Fitting a minibinder to a VOC domain-containing protein

The surface that this binder covers on its target, a VOC domain-containing protein, is built mainly of β-strands. They offer backbone groups for hydrogen bonding and a patch of aromatic and aliphatic side chains, bordered by more polar loops.

Target sequence: MSVLFRVELYAKDIKKSLTFYQDIVGLELFGRNEQCLRFNYDCFSLLVTSEAVLDDDHYFNSRAKSDVKGNGFELIVVVDRLEEVYQRCLDHDLLIEEEVETYPWGMRGFKVADPDGYFIRITSE

Starting binder, 64 residues: MLKVELPGNGVIVEADDGDYPTFFFYDEETNELIVEVYDEDGNLLLRFTYDLDTKTARVEFRLK

Folding the sequences together gives this model.
């Protein structure tokens, strides 16, 4: 079975990223090294990579090292227990960028930012 | 292989060939390009959406 779809995010401090994605959002870490976290879900792989791995002549270097990242991108994570994730966000003093709302079809969601400014929307089924 | 670079943002999105049923289509009501990936049982695994009006991308996946 191969990964079909991959998203790679760049981070200033992958320790903070791990706390956010694993401990707050609830992703299960698939693997890591000193410079990268990997979370795998079926055909999908999320990589969170230290921005320090890019050398100065890498074509993406300047964009990866921007102070605010992820403009024009949103990651949507569908979870079983939205309220538990929301409470963990509050317990870690995260700013809730958009409060919980109920969509017309019954699903609920809210938005936070990860440590590097990537917007993450947490939704129910 | 699809590779999408988003404006102003340290994000790389890549897609390769895979074994999963995958559908690419355009939604006229929302003006969006959509890629949906399913398992062999017909369950949605992942949805990638690109909004042509706002030039924004979304990737949706399920923790289970």

The binder's second strand pairs with the target around R6 and E8, and its sixth strand pairs with the target from G72 to V78. All structures and effects on binding described here come from calculation rather than experiment. Each mutant is made from, and compared with, the best design so far, called the incumbent. Changes always refer to binder residues.

The first mutant, E14→Y + D16→Y, is predicted to be tolerated, with no real gain. Both acidic side chains originally form salt bridges with target R6. The tyrosines lie against that arginine instead, with Y14 hydrogen-bonding to target E8 and Y16 to target R6, while the backbone pairing persists. The new interactions appear to offset the lost ones, and the starting design stays.

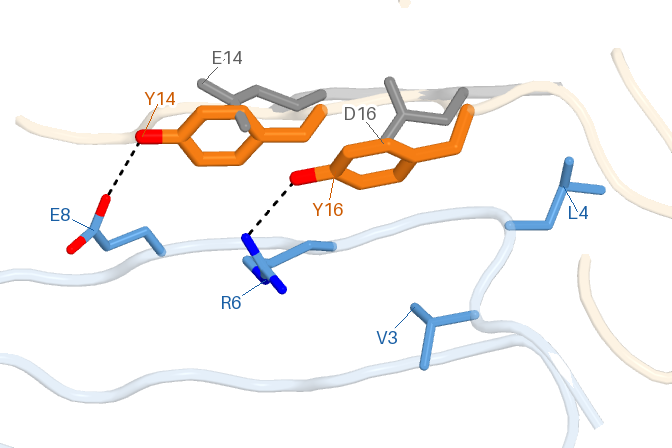
E14→Y + D16→Y beside target L4, R6 and E8, with old side chains in gray, new ones in orange and target residues in blue. Here and below, any dashes link polar atoms that lie close in one sampled model; a bond that most other predictions lack is treated as absent in the text.

N9→A + D16→E + D17→E is predicted to stabilize the complex. In the loop before the second strand, N9 hydrogen-bonds to the backbone of target N71. Alanine stays against target G70 and N71 and bonds to G70 through its own backbone, perhaps because a small residue fits this loop more easily. E16 keeps the backbone bond to target L4, and position 17 remains peripheral. No single change can take the credit, and all three pass into the new incumbent.

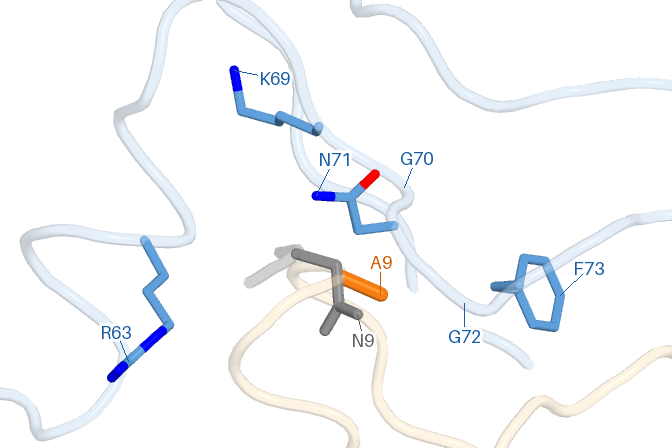
N9→A beside target K69, G70, N71 and G72.

L6→A + E16→K + F61→M is predicted to be severely damaging. Alanine no longer reaches target F73 as L6 does. On the sixth strand, the ring of F61 sits among target Y41, F44, L75 and V77, whereas methionine meets target F44 and L46. K16 retains its backbone bond. Poorer hydrophobic packing at separate sites is a plausible cause.

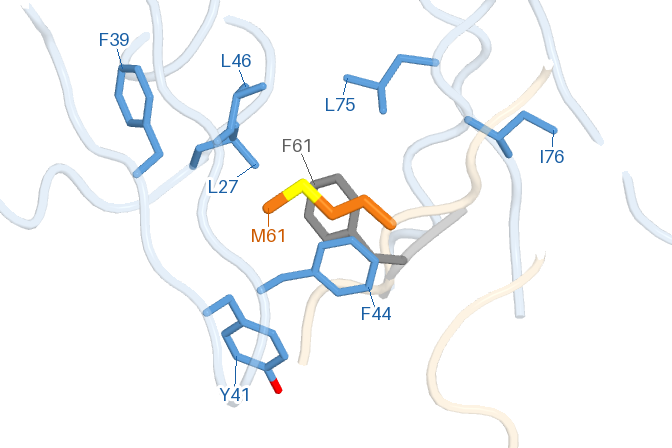
F61→M among target Y41, F44, L46 and L75.

The mutant Y20→W + F61→L + K64→D is predicted to destabilize the complex. Tryptophan covers target D42 and C43 as the tyrosine does, but L61 gives up target L75 and V77. At the binder's C-terminus, a lysine paired with target D42 becomes an aspartate near target D80, where like charges may repel.

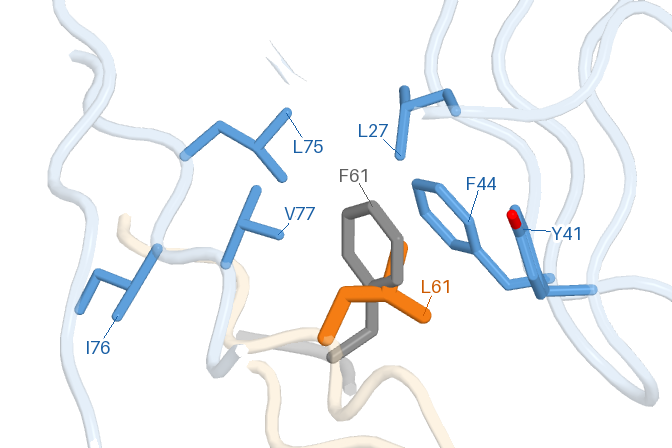
F61→L with target Y41, F44, L75 and V77.

With M1→Y + Y20→M, the predicted effect is damaging. Position 1 has no lasting contact with the target in either form. Loop residue Y20 rests on target D42 and C43, and methionine leaves them for target L4. This suggests that an aromatic ring suits that target loop, although an indirect effect of Y1 cannot be excluded.

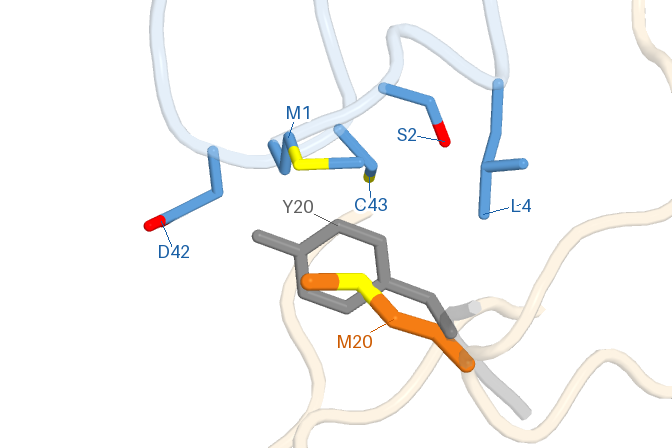
Y20→M near target L4, D42 and C43.

Introducing E17→W + V59→W is predicted to destabilize the complex. Position 17 only grazes the target before and after. V59, in the middle of the sixth strand, fits against target V7, F44, F73 and L75; tryptophan gains target F5 but loses L75. Binder V13 also parts from target F5, so the large ring may be displacing its neighbors.

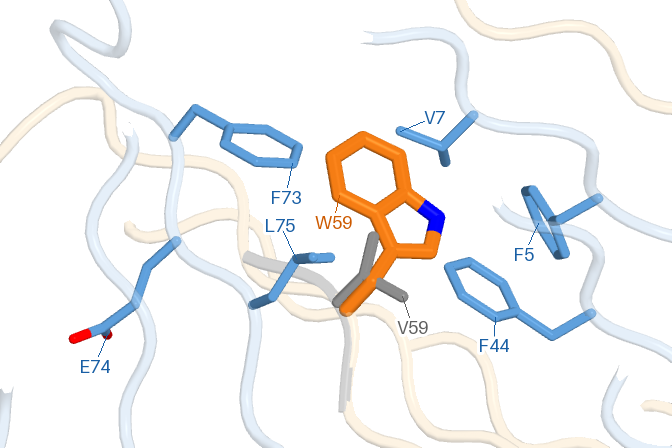
V59→W among target F5, V7, F44, F73 and L75.

E5→L + L6→F + F61→M is predicted to destabilize the complex greatly. The first strand largely disengages: L5 lacks the glutamate's hydrogen bond to target Y59 and its packing on Y59 and F60, and F6 leaves target F73. M61 keeps target F44 and L75 but not Y41 or V77. Being hydrophobic is apparently no substitute for having the shape or polar group that a site accepts.

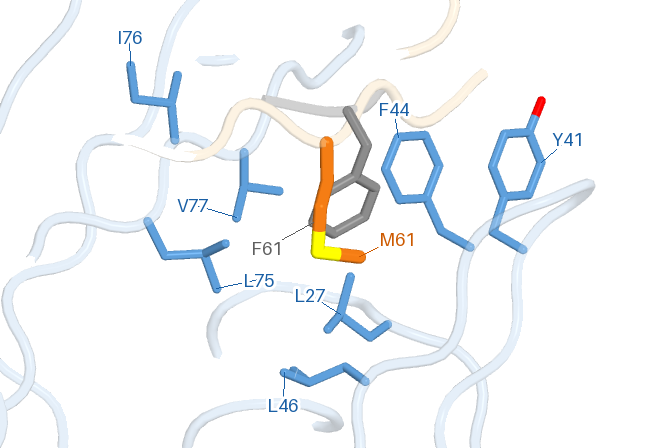
F61→M beside target Y41, F44, L75 and V77.

The combination L6→Q + A15→V + F61→L is predicted to be damaging. Glutamine trades nonpolar contact with target F73 for a hydrogen bond to the backbone of target G72. Of the phenylalanine's packing partners, L61 retains only target F44. V15 touches target F5 just as alanine does, so the losses at positions 6 and 61 are the likelier explanation.

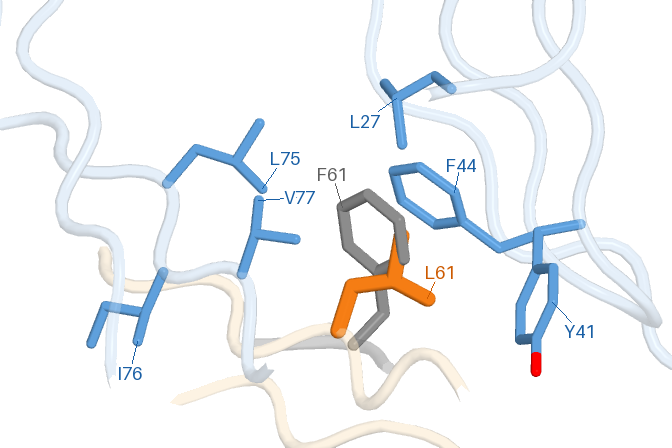
F61→L surrounded by target L27, Y41, F44, L75 and V77.

E16→L + V37→A + L63→R is predicted to leave stability about unchanged. L16 preserves the backbone bond to target L4, while A37 draws back from target C43. Arginine 63 keeps most of the leucine's packing, including target L27, Y41 and V79, presumably through its aliphatic stem. It adds a salt bridge to target D80 and a hydrogen bond to the backbone of target V25, but approaches the positive target R88. Gains and losses seem to cancel, and the incumbent stands.

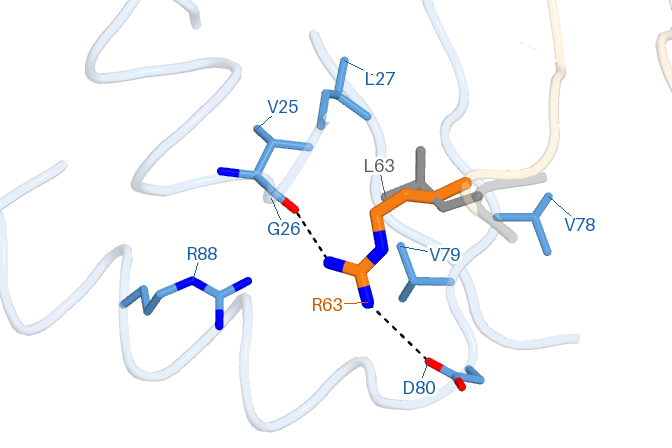
L63→R with target V25, L27, V79, D80 and R88.

For V13→K + F48→A + E60→D, the prediction is a strongly destabilized complex. V13, on the second strand, lies on target F5 and V7, whereas lysine finds no stable partner, probably because this nonpolar patch cannot compensate a buried charge. A48 still touches target F5, and the shorter D60 keeps target I76 but loses V78. Binder E5 and P7 also lose contacts, suggesting a wider shift.

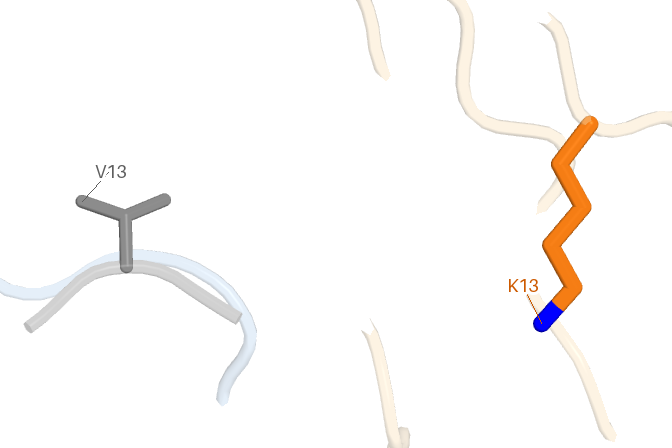
V13→K, with the old binder overlaid on the new pose and no target residue near enough to draw.

E5→I + A9→T + F61→M is predicted to be highly damaging. Isoleucine cannot supply the side-chain hydrogen bond to target Y59, and T9 loses the backbone bond to target G70. The adjacent G10 loses its bond to target Y118 as well. Here M61 reaches the same residues as phenylalanine, so the contacts point toward the first strand and its loop, without clearing the methionine.

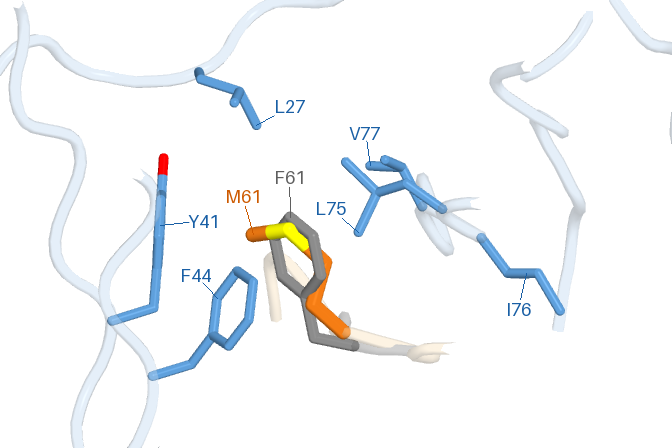
F61→M amid target L27, Y41, F44, L75 and V77.

Making V11→N + G18→L + L63→V is predicted to destabilize the complex. V11 nestles against target L9, F73 and Y118, and the polar asparagine holds none of them. The smaller V63 retains target L27 and Y41 but falls short of G26, V77 and V79. A new contact between binder L18 and target L4 is apparently too little to compensate.

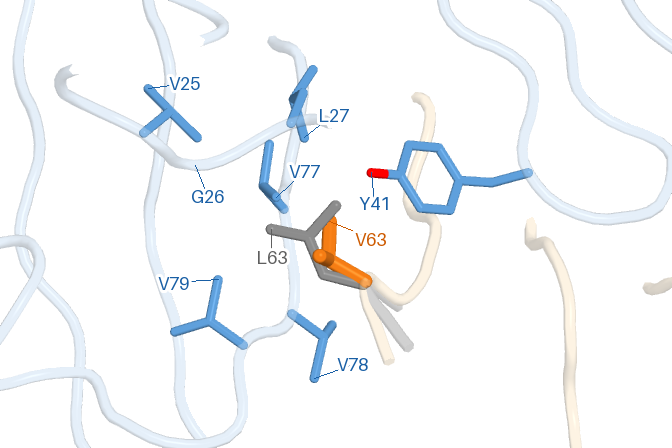
L63→V near target L27, Y41, V77 and V79.

P7→K + L63→I is predicted to be tolerated, though without benefit. Loop position 7 exchanges target F60 for target Y59. Isoleucine preserves the leucine's contacts with target L27, Y41, V77 and V79, which suggests that reach matters more than branching at position 63. The incumbent is retained.

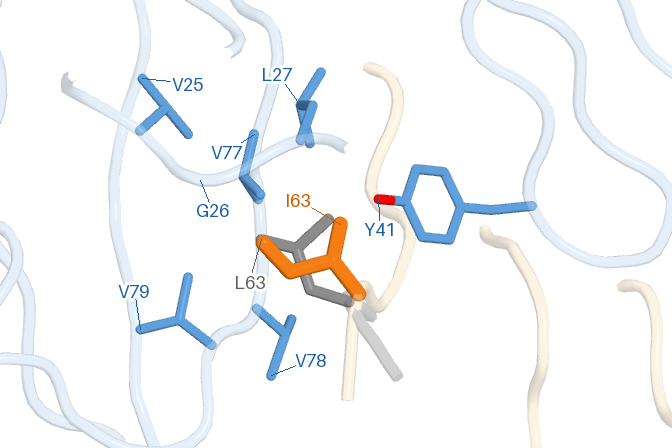
L63→I beside target L27, Y41, V77 and V79.

G10→P + L46→V is predicted to be advantageous. Glycine offers only a backbone hydrogen bond to target Y118. Proline keeps it and sets its ring against target Y10, F60, A64 and K69, and it may also stiffen the loop. On the fifth strand, V46 holds target F5 and F44 but releases C43. The contacts make proline the likelier contributor, although it is not tested alone. This mutant becomes the incumbent.

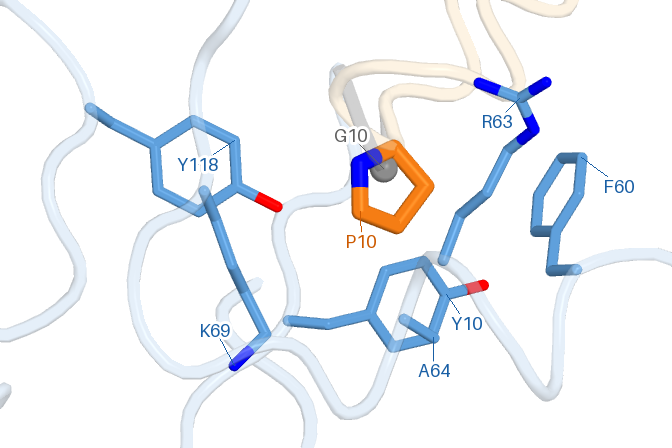
G10→P among target Y10, F60, A64, K69 and Y118.

The mutant V11→E + G18→L + L45→H is predicted to destabilize the complex sharply. Like asparagine before it, glutamate at position 11 abandons target L9, F73 and Y118, and binder E5 and P7 again lose their contacts. L18 stays clear of the target, while H45 remains on target D42 and C43 and adds a hydrogen bond to D42. Both replacements of V11 are consistent with a site that needs a nonpolar side chain.

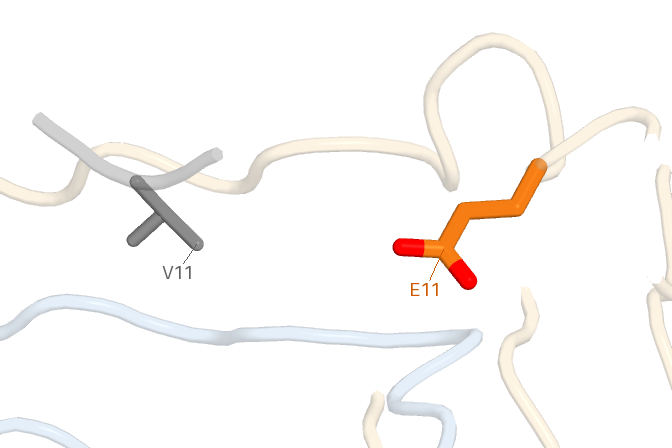
V11→E, with the old binder superimposed on the new pose and no target residue within drawing distance.

G8→D + V13→I + A15→V is predicted to stabilize the complex. Where G8 scarcely meets the target, aspartate forms a salt bridge with target R63. I13 keeps target F5 and V7 and extends to F73, and V15 remains on target F5. Farther away, binder F61 gains target L27 and binder K64 pairs with target D80. Charge pairing and fuller packing may both contribute, and all three changes are kept.

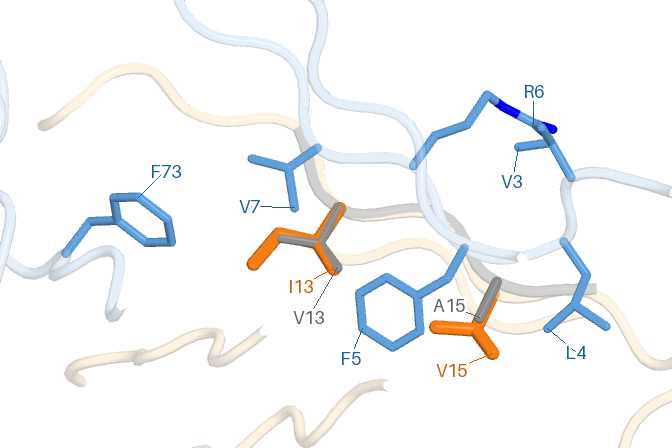
V13→I + A15→V with target F5, V7 and F73.

This last incumbent is the best design overall, and its complex is predicted to be far more stable than the starting one, with a confidently modeled interface. It carries G8→D + N9→A + G10→P + V13→I + A15→V + D16→E + D17→E + L46→V.

Final binder: MLKVELPDAPVIIEVEEGDYPTFFFYDEETNELIVEVYDEDGNLLVRFTYDLDTKTARVEFRLK

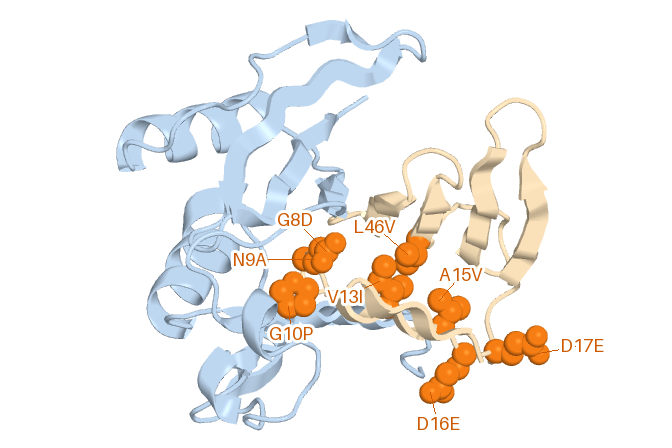
The final complex, with the target in pale blue, the binder in pale orange and side chains that differ from the start as orange spheres.

The predictions favor a binder that pairs its second and sixth strands with the target backbone and covers the neighboring hydrophobic patch with well-fitted side chains. Because the changes come in groups, preferences at individual positions are inferences. They point to leucine at 6, valine at 11 and 59, and isoleucine or valine at 13, together covering target F5, V7, L9 and F73. Phenylalanine at 61 suits the site around target Y41 and F44, an aromatic residue appears to suit 20, and 63 accepts leucine, isoleucine or arginine. At the rim, the favored design has glutamate at 5 for target Y59, aspartate at 8 for target R63, alanine and proline at 9 and 10, and lysine at 64. Position 16, which pairs through its backbone, is permissive. The predictions argue against polar or charged residues at 11, lysine at 13, tryptophan at 59, leucine or methionine at 61, nonpolar replacements at 5, and a negative charge beside target D80.